Nanobody variants against a MaoC domain dehydratase

The target is a MaoC domain protein dehydratase from Thermotogota: MKYEEIKINQAYETDKKITANMVESFAEITGDKNPIHLDEEFASHTLFKKRIVHGMLSVSIISSILGMEFPGPGTIYMKQEVKFLKPIYIDEKITVKITVKDKIEEKFRLVLATQIIKEDGSLGIDGEALVLFKS

The starting nanobody, numbered sequentially along its chain, is: QVQLQESGGGLVEAGGSLRLSCLGSGLDLSILFMGWFRQAPGKEREFVASISSSGSETNYADSVKGRFTISRDNAKNTVYLQMSSLKPEDTAVYYCAGYDVAGNFVWGQGTQVTVSS

Backbone model:
Amino acid sequence: MKYEEIKINQAYETDKKITANMVESFAEITGDKNPIHLDEEFASHTLFKKRIVHGMLSVSIISSILGMEFPGPGTIYMKQEVKFLKPIYIDEKITVKITVKDKIEEKFRLVLATQIIKEDGSLGIDGEALVLFKS
Amino acid sequence: QVQLQESGGGLVEAGGSLRLSCLGSGLDLSILFMGWFRQAPGKEREFVASISSSGSETNYADSVKGRFTISRDNAKNTVYLQMSSLKPEDTAVYYCAGYDVAGNFVWGQGTQVTVSS
Repeated sequence: MKYEEIKINQAYETDKKITANMVESFAEITGDKNPIHLDEEFASHTLFKKRIVHGMLSVSIISSILGMEFPGPGTIYMKQEVKFLKPIYIDEKITVKITVKDKIEEKFRLVLATQIIKEDGSLGIDGEALVLFKS
Repeated sequence: QVQLQESGGGLVEAGGSLRLSCLGSGLDLSILFMGWFRQAPGKEREFVASISSSGSETNYADSVKGRFTISRDNAKNTVYLQMSSLKPEDTAVYYCAGYDVAGNFVWGQGTQVTVSS
């Protein structure tokens, strides 16, 4: 894909699922072992009723899509703003949506809306990335 | 330094009432889900009640339903636990806790509630 082919308001969507094994691995690698992610009995007593995915693990899925899928290889990640709006549950089908908000053509940059939509259609994560993409 | 400060514990006779308070000190509670947990001597910490950041949703342990009420006053940065019809089995250290949708959790230092028969 070439930078010139990308259009403002172009959207890319893909379905993902964050598994228990991914949560456990993320906790081990990062040291974020908060029991709300790892202890089903503990989590069952919160208003979430079950374990939730680390907010930053969900954001890491956005990073993977930018680098591997859309815009894809050659993408340089400059900034990311994130709002955590709702919990993401283990094994919940989520939709990651990347929308081109703006292009800074003289610098080969893209301003991207980066969203995670929960299985029920509500917004779990809302954010914005600034990337360099020189194809 | 203490981010959650519980108060209102003490000694009370069975059938009596107490109101616990949890003040956010340097911590904005309005963006957090809040809860009360308790730990009796020799037992694990157990859930008592929780309340959503807006106050619109609550949950209670079966052992306290109908007797305890959790509430919040975001203007005062405070969460409450109104306890009535107290029983000796309610004797414990009561902990305030705050948590968010990303999985962060903060605990208070606890306040002792002792219910005599």

All structures and binding changes here are computed predictions, not measurements.

Is the S50->G + G103->D variant predicted to bind worse than the starting sequence? Yes, far worse, so it is dropped. The binder's S50, in CDR2, rests against target L47, and the backbone of its G103, in CDR3, hydrogen-bonds to target N34. The variant cannot be placed reliably. Glycine removes the side chain at 50, while aspartate adds bulk and charge at a close backbone contact; either could be responsible.

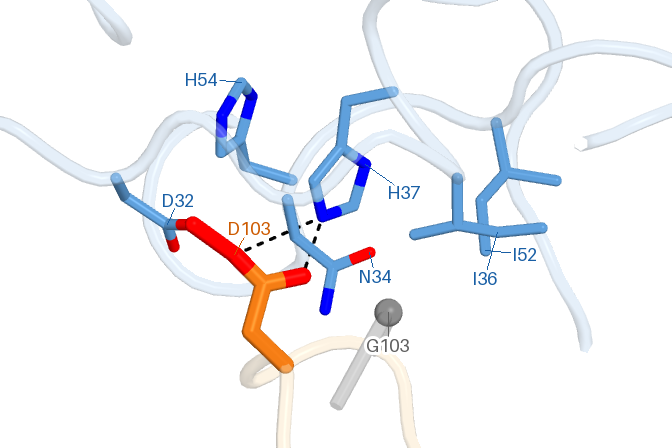
G103->D near target N34, I36 and H37, with the old side chain gray, the new one orange and target residues blue. In every panel, a dashed line is a polar contact in that particular model; some don't hold up in repeat predictions, and the text doesn't count them.

True or false: F33->N + V101->F is expected to boost affinity. False; predicted affinity goes down, and the starting sequence remains the parent. The binder's F33, in CDR1, lies against target L47 and F48, and its V101, in CDR3, nestles among target F48, F84, L85, K86 and P87. The variant's position is uncertain. Asparagine may be too polar for the first patch, or phenylalanine too large for the second.

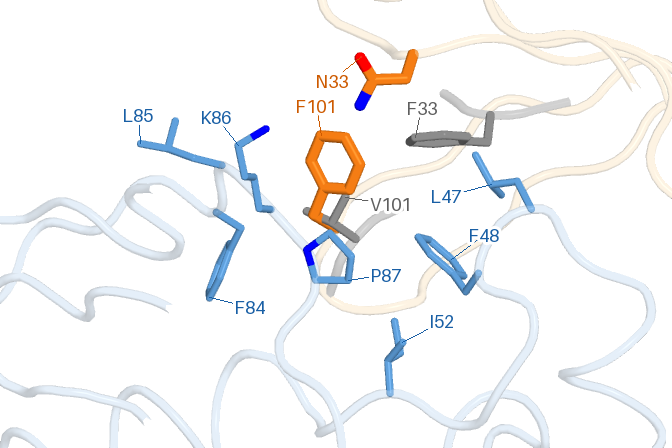
V101->F and F33->N with target L47, F48, F84 and P87.

Does E57->Y + A102->L weaken or strengthen the modelled association? It weakens it greatly, and neither replacement is kept. The binder's E57, in CDR2, touches target L47, while its A102, in CDR3, meets target F84 and forms a backbone-to-backbone hydrogen bond with target G55. No dependable binding mode emerges. Such a bond holds the chains close, so leucine may lack room, though tyrosine could also contribute.

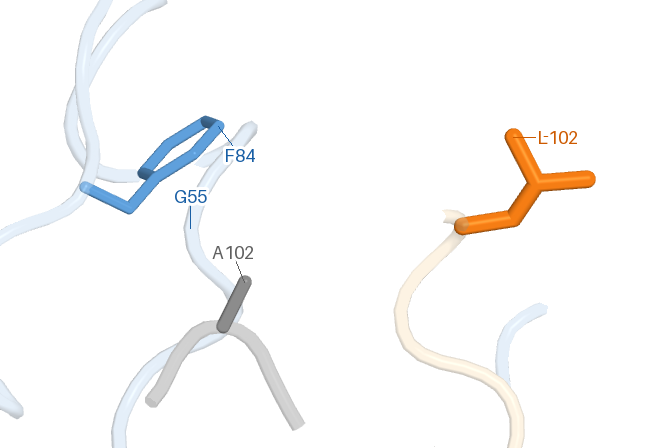
A102->L beside target G55 and F84, with the variant overlaid on the parent's pose.

Does S53->D bring about stronger predicted binding? Yes, and this variant becomes the parent sequence. Neither serine nor aspartate at this CDR2 position makes lasting contact with the target. The binder's framework residue F37 now meets target F42, but the contacts do not explain how the replacement causes that.

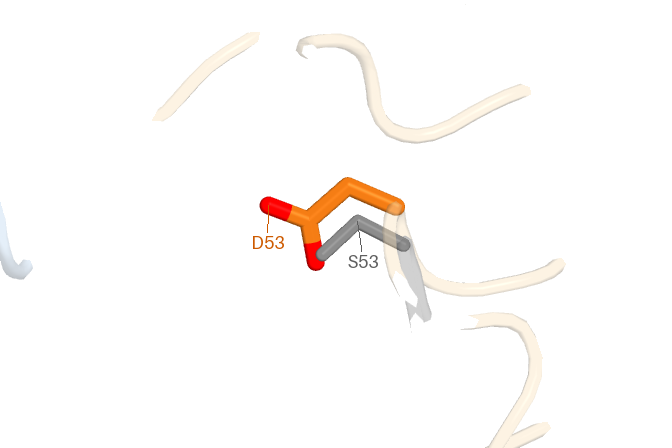
S53->D, with no target residue near enough to draw.

Is the Y99->I variant expected to bind worse than its parent? Yes, far worse, and it is discarded. The binder's Y99, in CDR3, lies against target I36, T46 and F48 and hydrogen-bonds to the backbone of target L47. With isoleucine, the complex becomes uncertain. This shorter side chain has neither ring nor hydroxyl, which suggests that this parent depends on tyrosine's reach or hydrogen bonding.

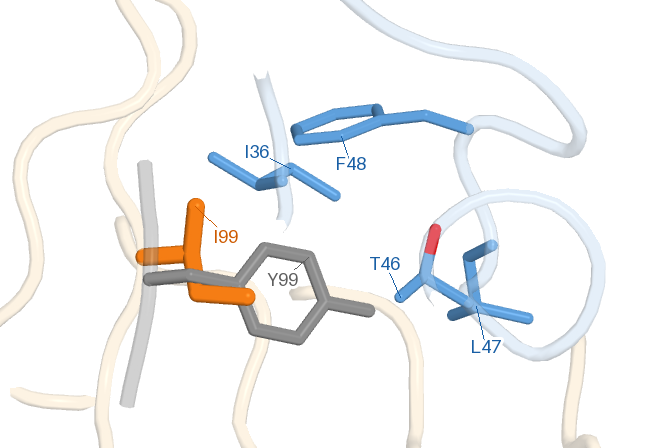
Y99->I with target I36, T46, L47 and F48.

True or false: Y99->R + V101->F would raise predicted affinity. False; it falls sharply, and the parent stands. Both CDR3 residues touch target F48 in the parent, and no convincing arrangement is found once they are replaced. Arginine may bring charge into largely nonpolar surroundings, and phenylalanine may crowd the valine's niche.

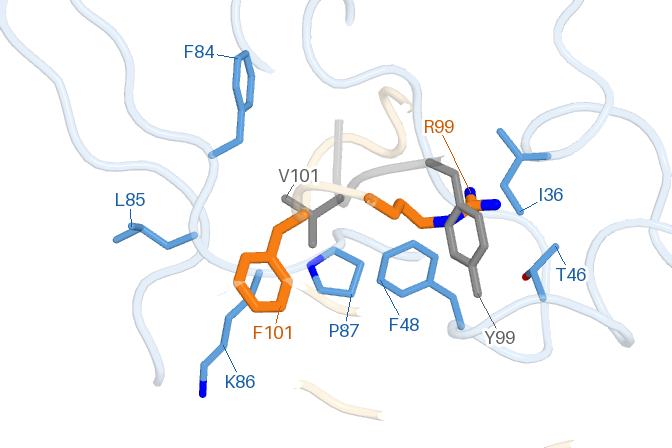
V101->F and Y99->R with target I36, T46, F48 and F84.

Does S50->R + T58->A weaken or strengthen the computed association? It weakens it greatly, so the parent is retained. In CDR2, the binder's S50 contacts target L47, which its T58 only grazes. The variant has no trustworthy placement. A long, charged arginine seems a poor partner for leucine, although the alanine's effect is not separated from it.

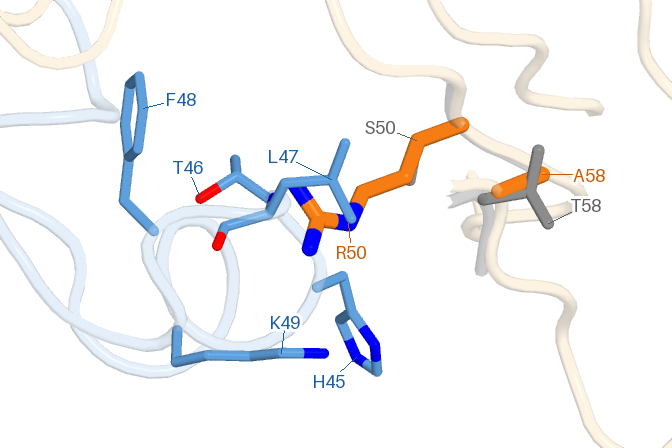
S50->R and T58->A near target H45, L47 and K49, overlaid on the parent's pose.

Does Y99->F + F105->L produce stronger modelled binding? No, it weakens, and the pair is set aside. The binder's F99 still meets target T46 and F48, but loses target I36 and the hydrogen bond to the L47 backbone. Further along CDR3, L105 keeps target F42 and trades target N34 and I36 for P35. The missing hydroxyl is a plausible cost in this parent, but the leucine may matter too.

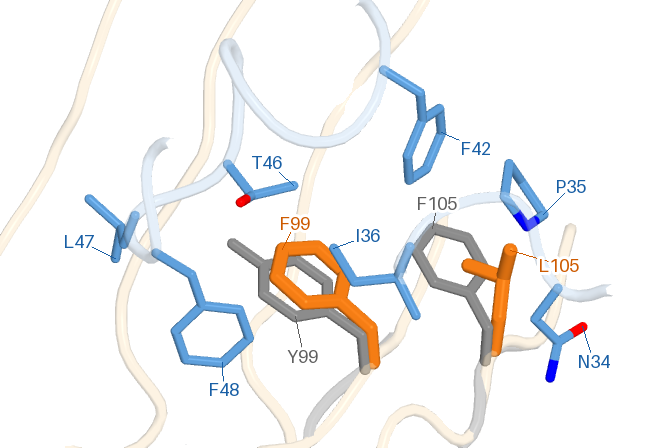
Y99->F and F105->L with target P35, I36, F42 and L47.

Is S52->Q + E57->H predicted to bind worse than the parent? Yes, far worse, and it goes no further. Both original CDR2 residues merely brush target L47, yet the variant cannot be positioned with confidence. Such light contacts do not explain so large a loss.

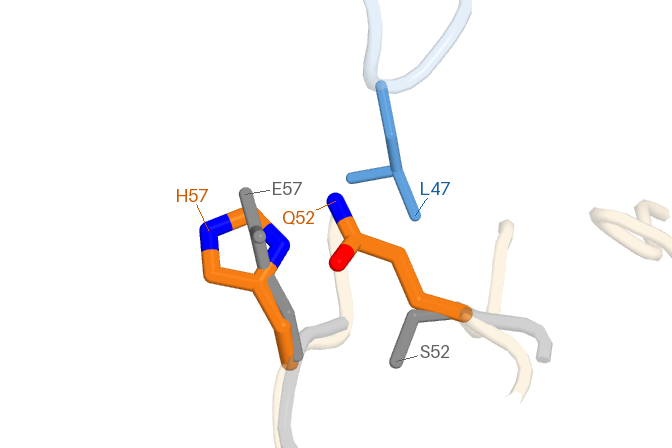
S52->Q and E57->H beside target L47, overlaid on the parent's pose.

True or false: F33->L + S50->M should improve computed affinity. False; it drops steeply, leaving the parent in place. The binder's F33 covers target L47 and F48, with its S50 also against L47. Both new side chains are hydrophobic, yet the variant finds no reliable fit. Nonpolar character alone is apparently insufficient here.

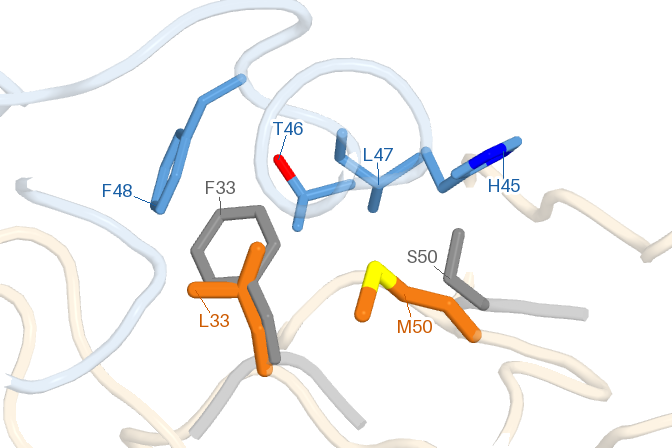
S50->M and F33->L with target H45, T46, L47 and F48.

Does V101->H + F105->W weaken or strengthen the predicted association? It weakens it greatly, and both replacements are dropped. The binder's V101 sits between target F48 and the stretch from F84 to P87, while its F105 touches target N34, I36 and F42. The variant's placement is unresolved. Both residues grow, so crowding is plausible, as is a cost from burying polar histidine.

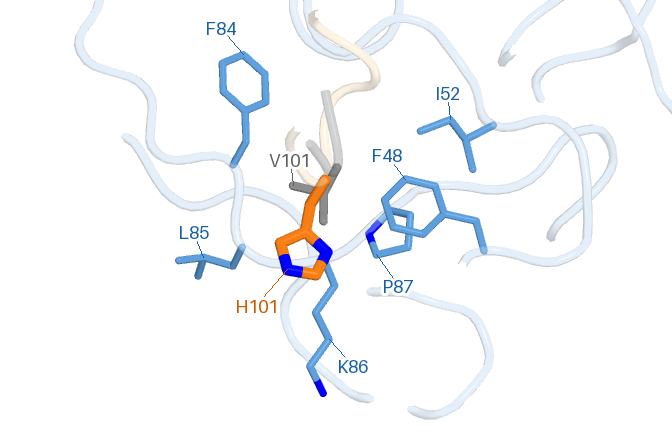
V101->H with target F48, F84, L85, K86 and P87.

Does S50->F + D100->F give stronger predicted binding? Yes, and both replacements enter the parent sequence. The binder's S50 reaches only target L47, whereas F50 spreads across H45, T46 and L47. In CDR3, D100 skims target F48 and I52, whereas F100 lies against target F84. The binder's N59 also gains a hydrogen bond to the target's H45 backbone. The rings probably bury more surface, though their separate contributions are unknown.

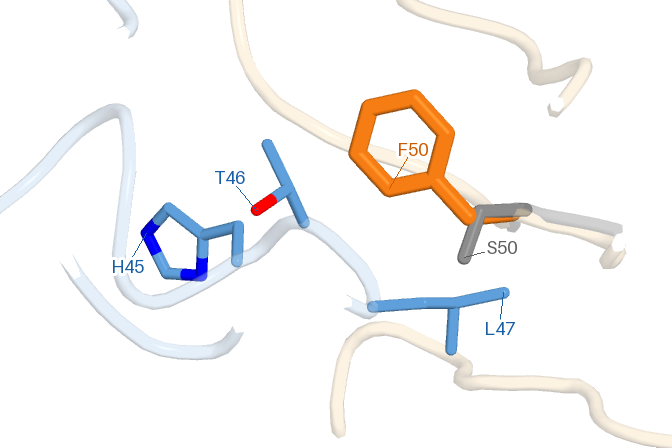
S50->F with target H45, T46 and L47.

Is the S56->D + F105->L variant expected to bind worse than this parent? No, it is predicted to bind better and becomes the new parent. Binder position 56, in CDR2, has no persistent target contact before or after. F105 now touches only target F42, and L105 keeps that contact while adding P35. Leucine may fit this spot well, but it also appears in the losing pair with Y99->F, so the gain could depend on the aspartate or the changed parent.

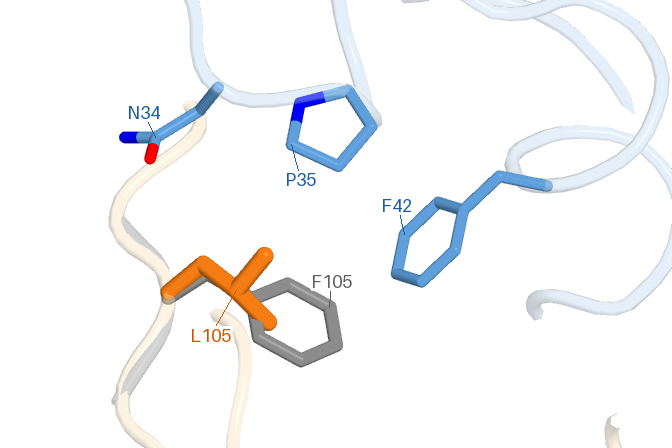
F105->L with target N34, P35 and F42.

True or false: F50->N + A102->Y would boost modelled affinity. False; it falls a long way, and the parent is unchanged. The binder's F50 covers target H45 and T46 in this parent, and its A102 adjoins target G55 and F84. No credible complex is predicted. Asparagine gives up the ring, while tyrosine, like leucine earlier, may be too bulky beside the backbone hydrogen bond.

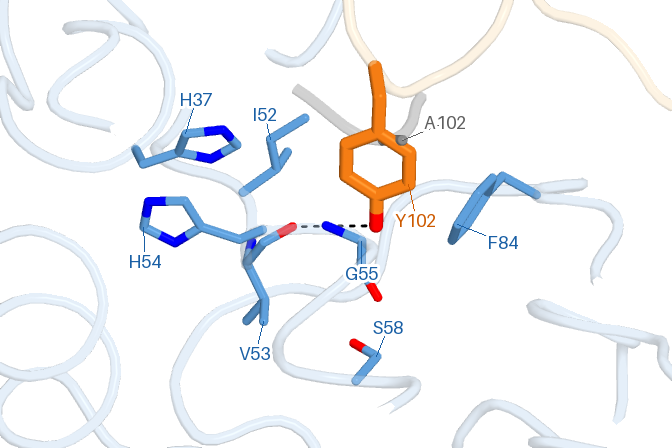
A102->Y with target H54, G55 and F84.

Does F33->M + Y99->I weaken or strengthen the computed association? It strengthens it, and the variant becomes the parent. The binder's M33 retains target L47 and F48 and adds T46. Its I99 gives up tyrosine's contacts, including the hydrogen bond, and meets target F42 instead. Y99->I alone is strongly unfavorable in the earlier parent, so context evidently matters. Flexible methionine may cover some of the surface that tyrosine vacates, and the replacements accumulated since may also help.

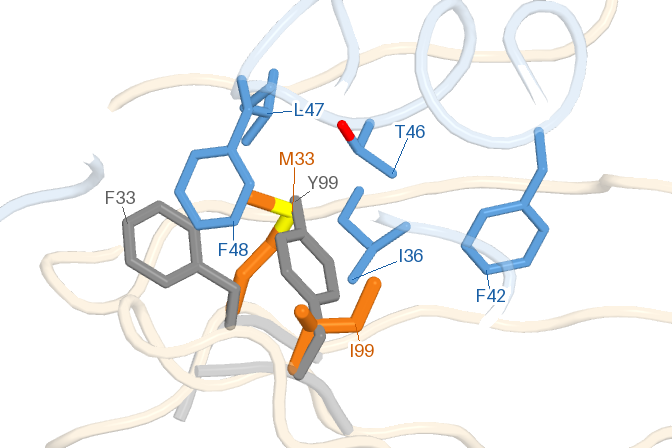
Y99->I and F33->M with target F42, T46, L47 and F48.

Does F50->S + V101->Y bring about stronger predicted binding? No, it weakens greatly, and the parent is kept. The binder's F50 spans target H45 to L47, and its V101 still occupies the niche by target F48 and F84. The variant cannot be reliably placed. Losing the ring at 50 and forcing one in at 101 could each contribute.

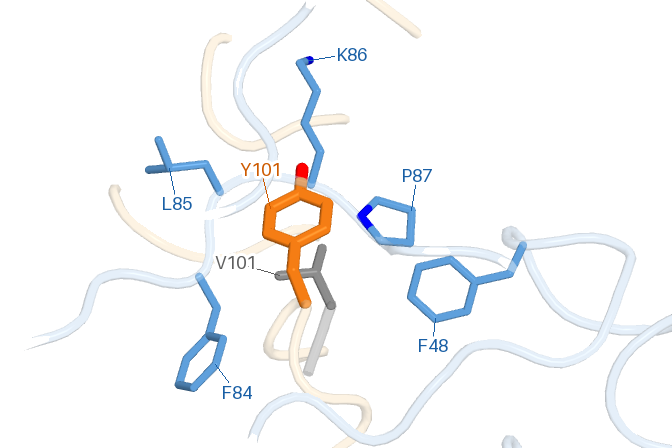
V101->Y with target F48, F84, L85, K86 and P87.

The best design carries F33->M + S50->F + S53->D + S56->D + Y99->I + D100->F + F105->L. It has a confidently modelled interface and is predicted to bind far better than the start: QVQLQESGGGLVEAGGSLRLSCLGSGLDLSILMMGWFRQAPGKEREFVAFISDSGDETNYADSVKGRFTISRDNAKNTVYLQMSSLKPEDTAVYYCAGIFVAGNLVWGQGTQVTVSS

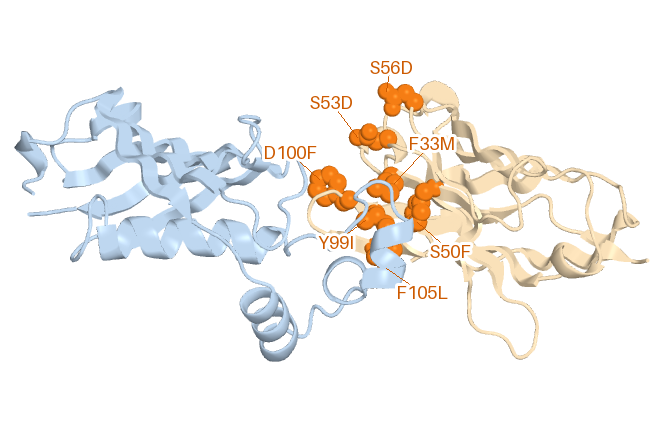
The final complex, with the target pale blue, the binder pale orange and the changed side chains as orange spheres.

The predictions favor well-fitted nonpolar cover for the target's H45 to F48 stretch, supplied by the binder's M33, F50 and framework F47. Target F42 is met by the binder's F37, I99 and L105, and target F84 by its F100, V101 and A102. Polar contacts complete the interface: binder E57 forms a salt bridge with target K49, N59 hydrogen-bonds to the target's H45 backbone, and the backbones of A102 and G103 bond to target G55 and N34, respectively. The binder's D53 and D56 appear in improved variants without a clear contact role.

The predictions also favor keeping V101, A102 and G103 small. Every variant that enlarges one of them fares worse, although each carries another replacement as well. With the same caveat, glycine, asparagine, arginine and methionine at binder position 50 look best avoided, as does a return to serine. Position 99 depends on its surroundings: tyrosine is favored in the early parent, and isoleucine only alongside M33 in the later one.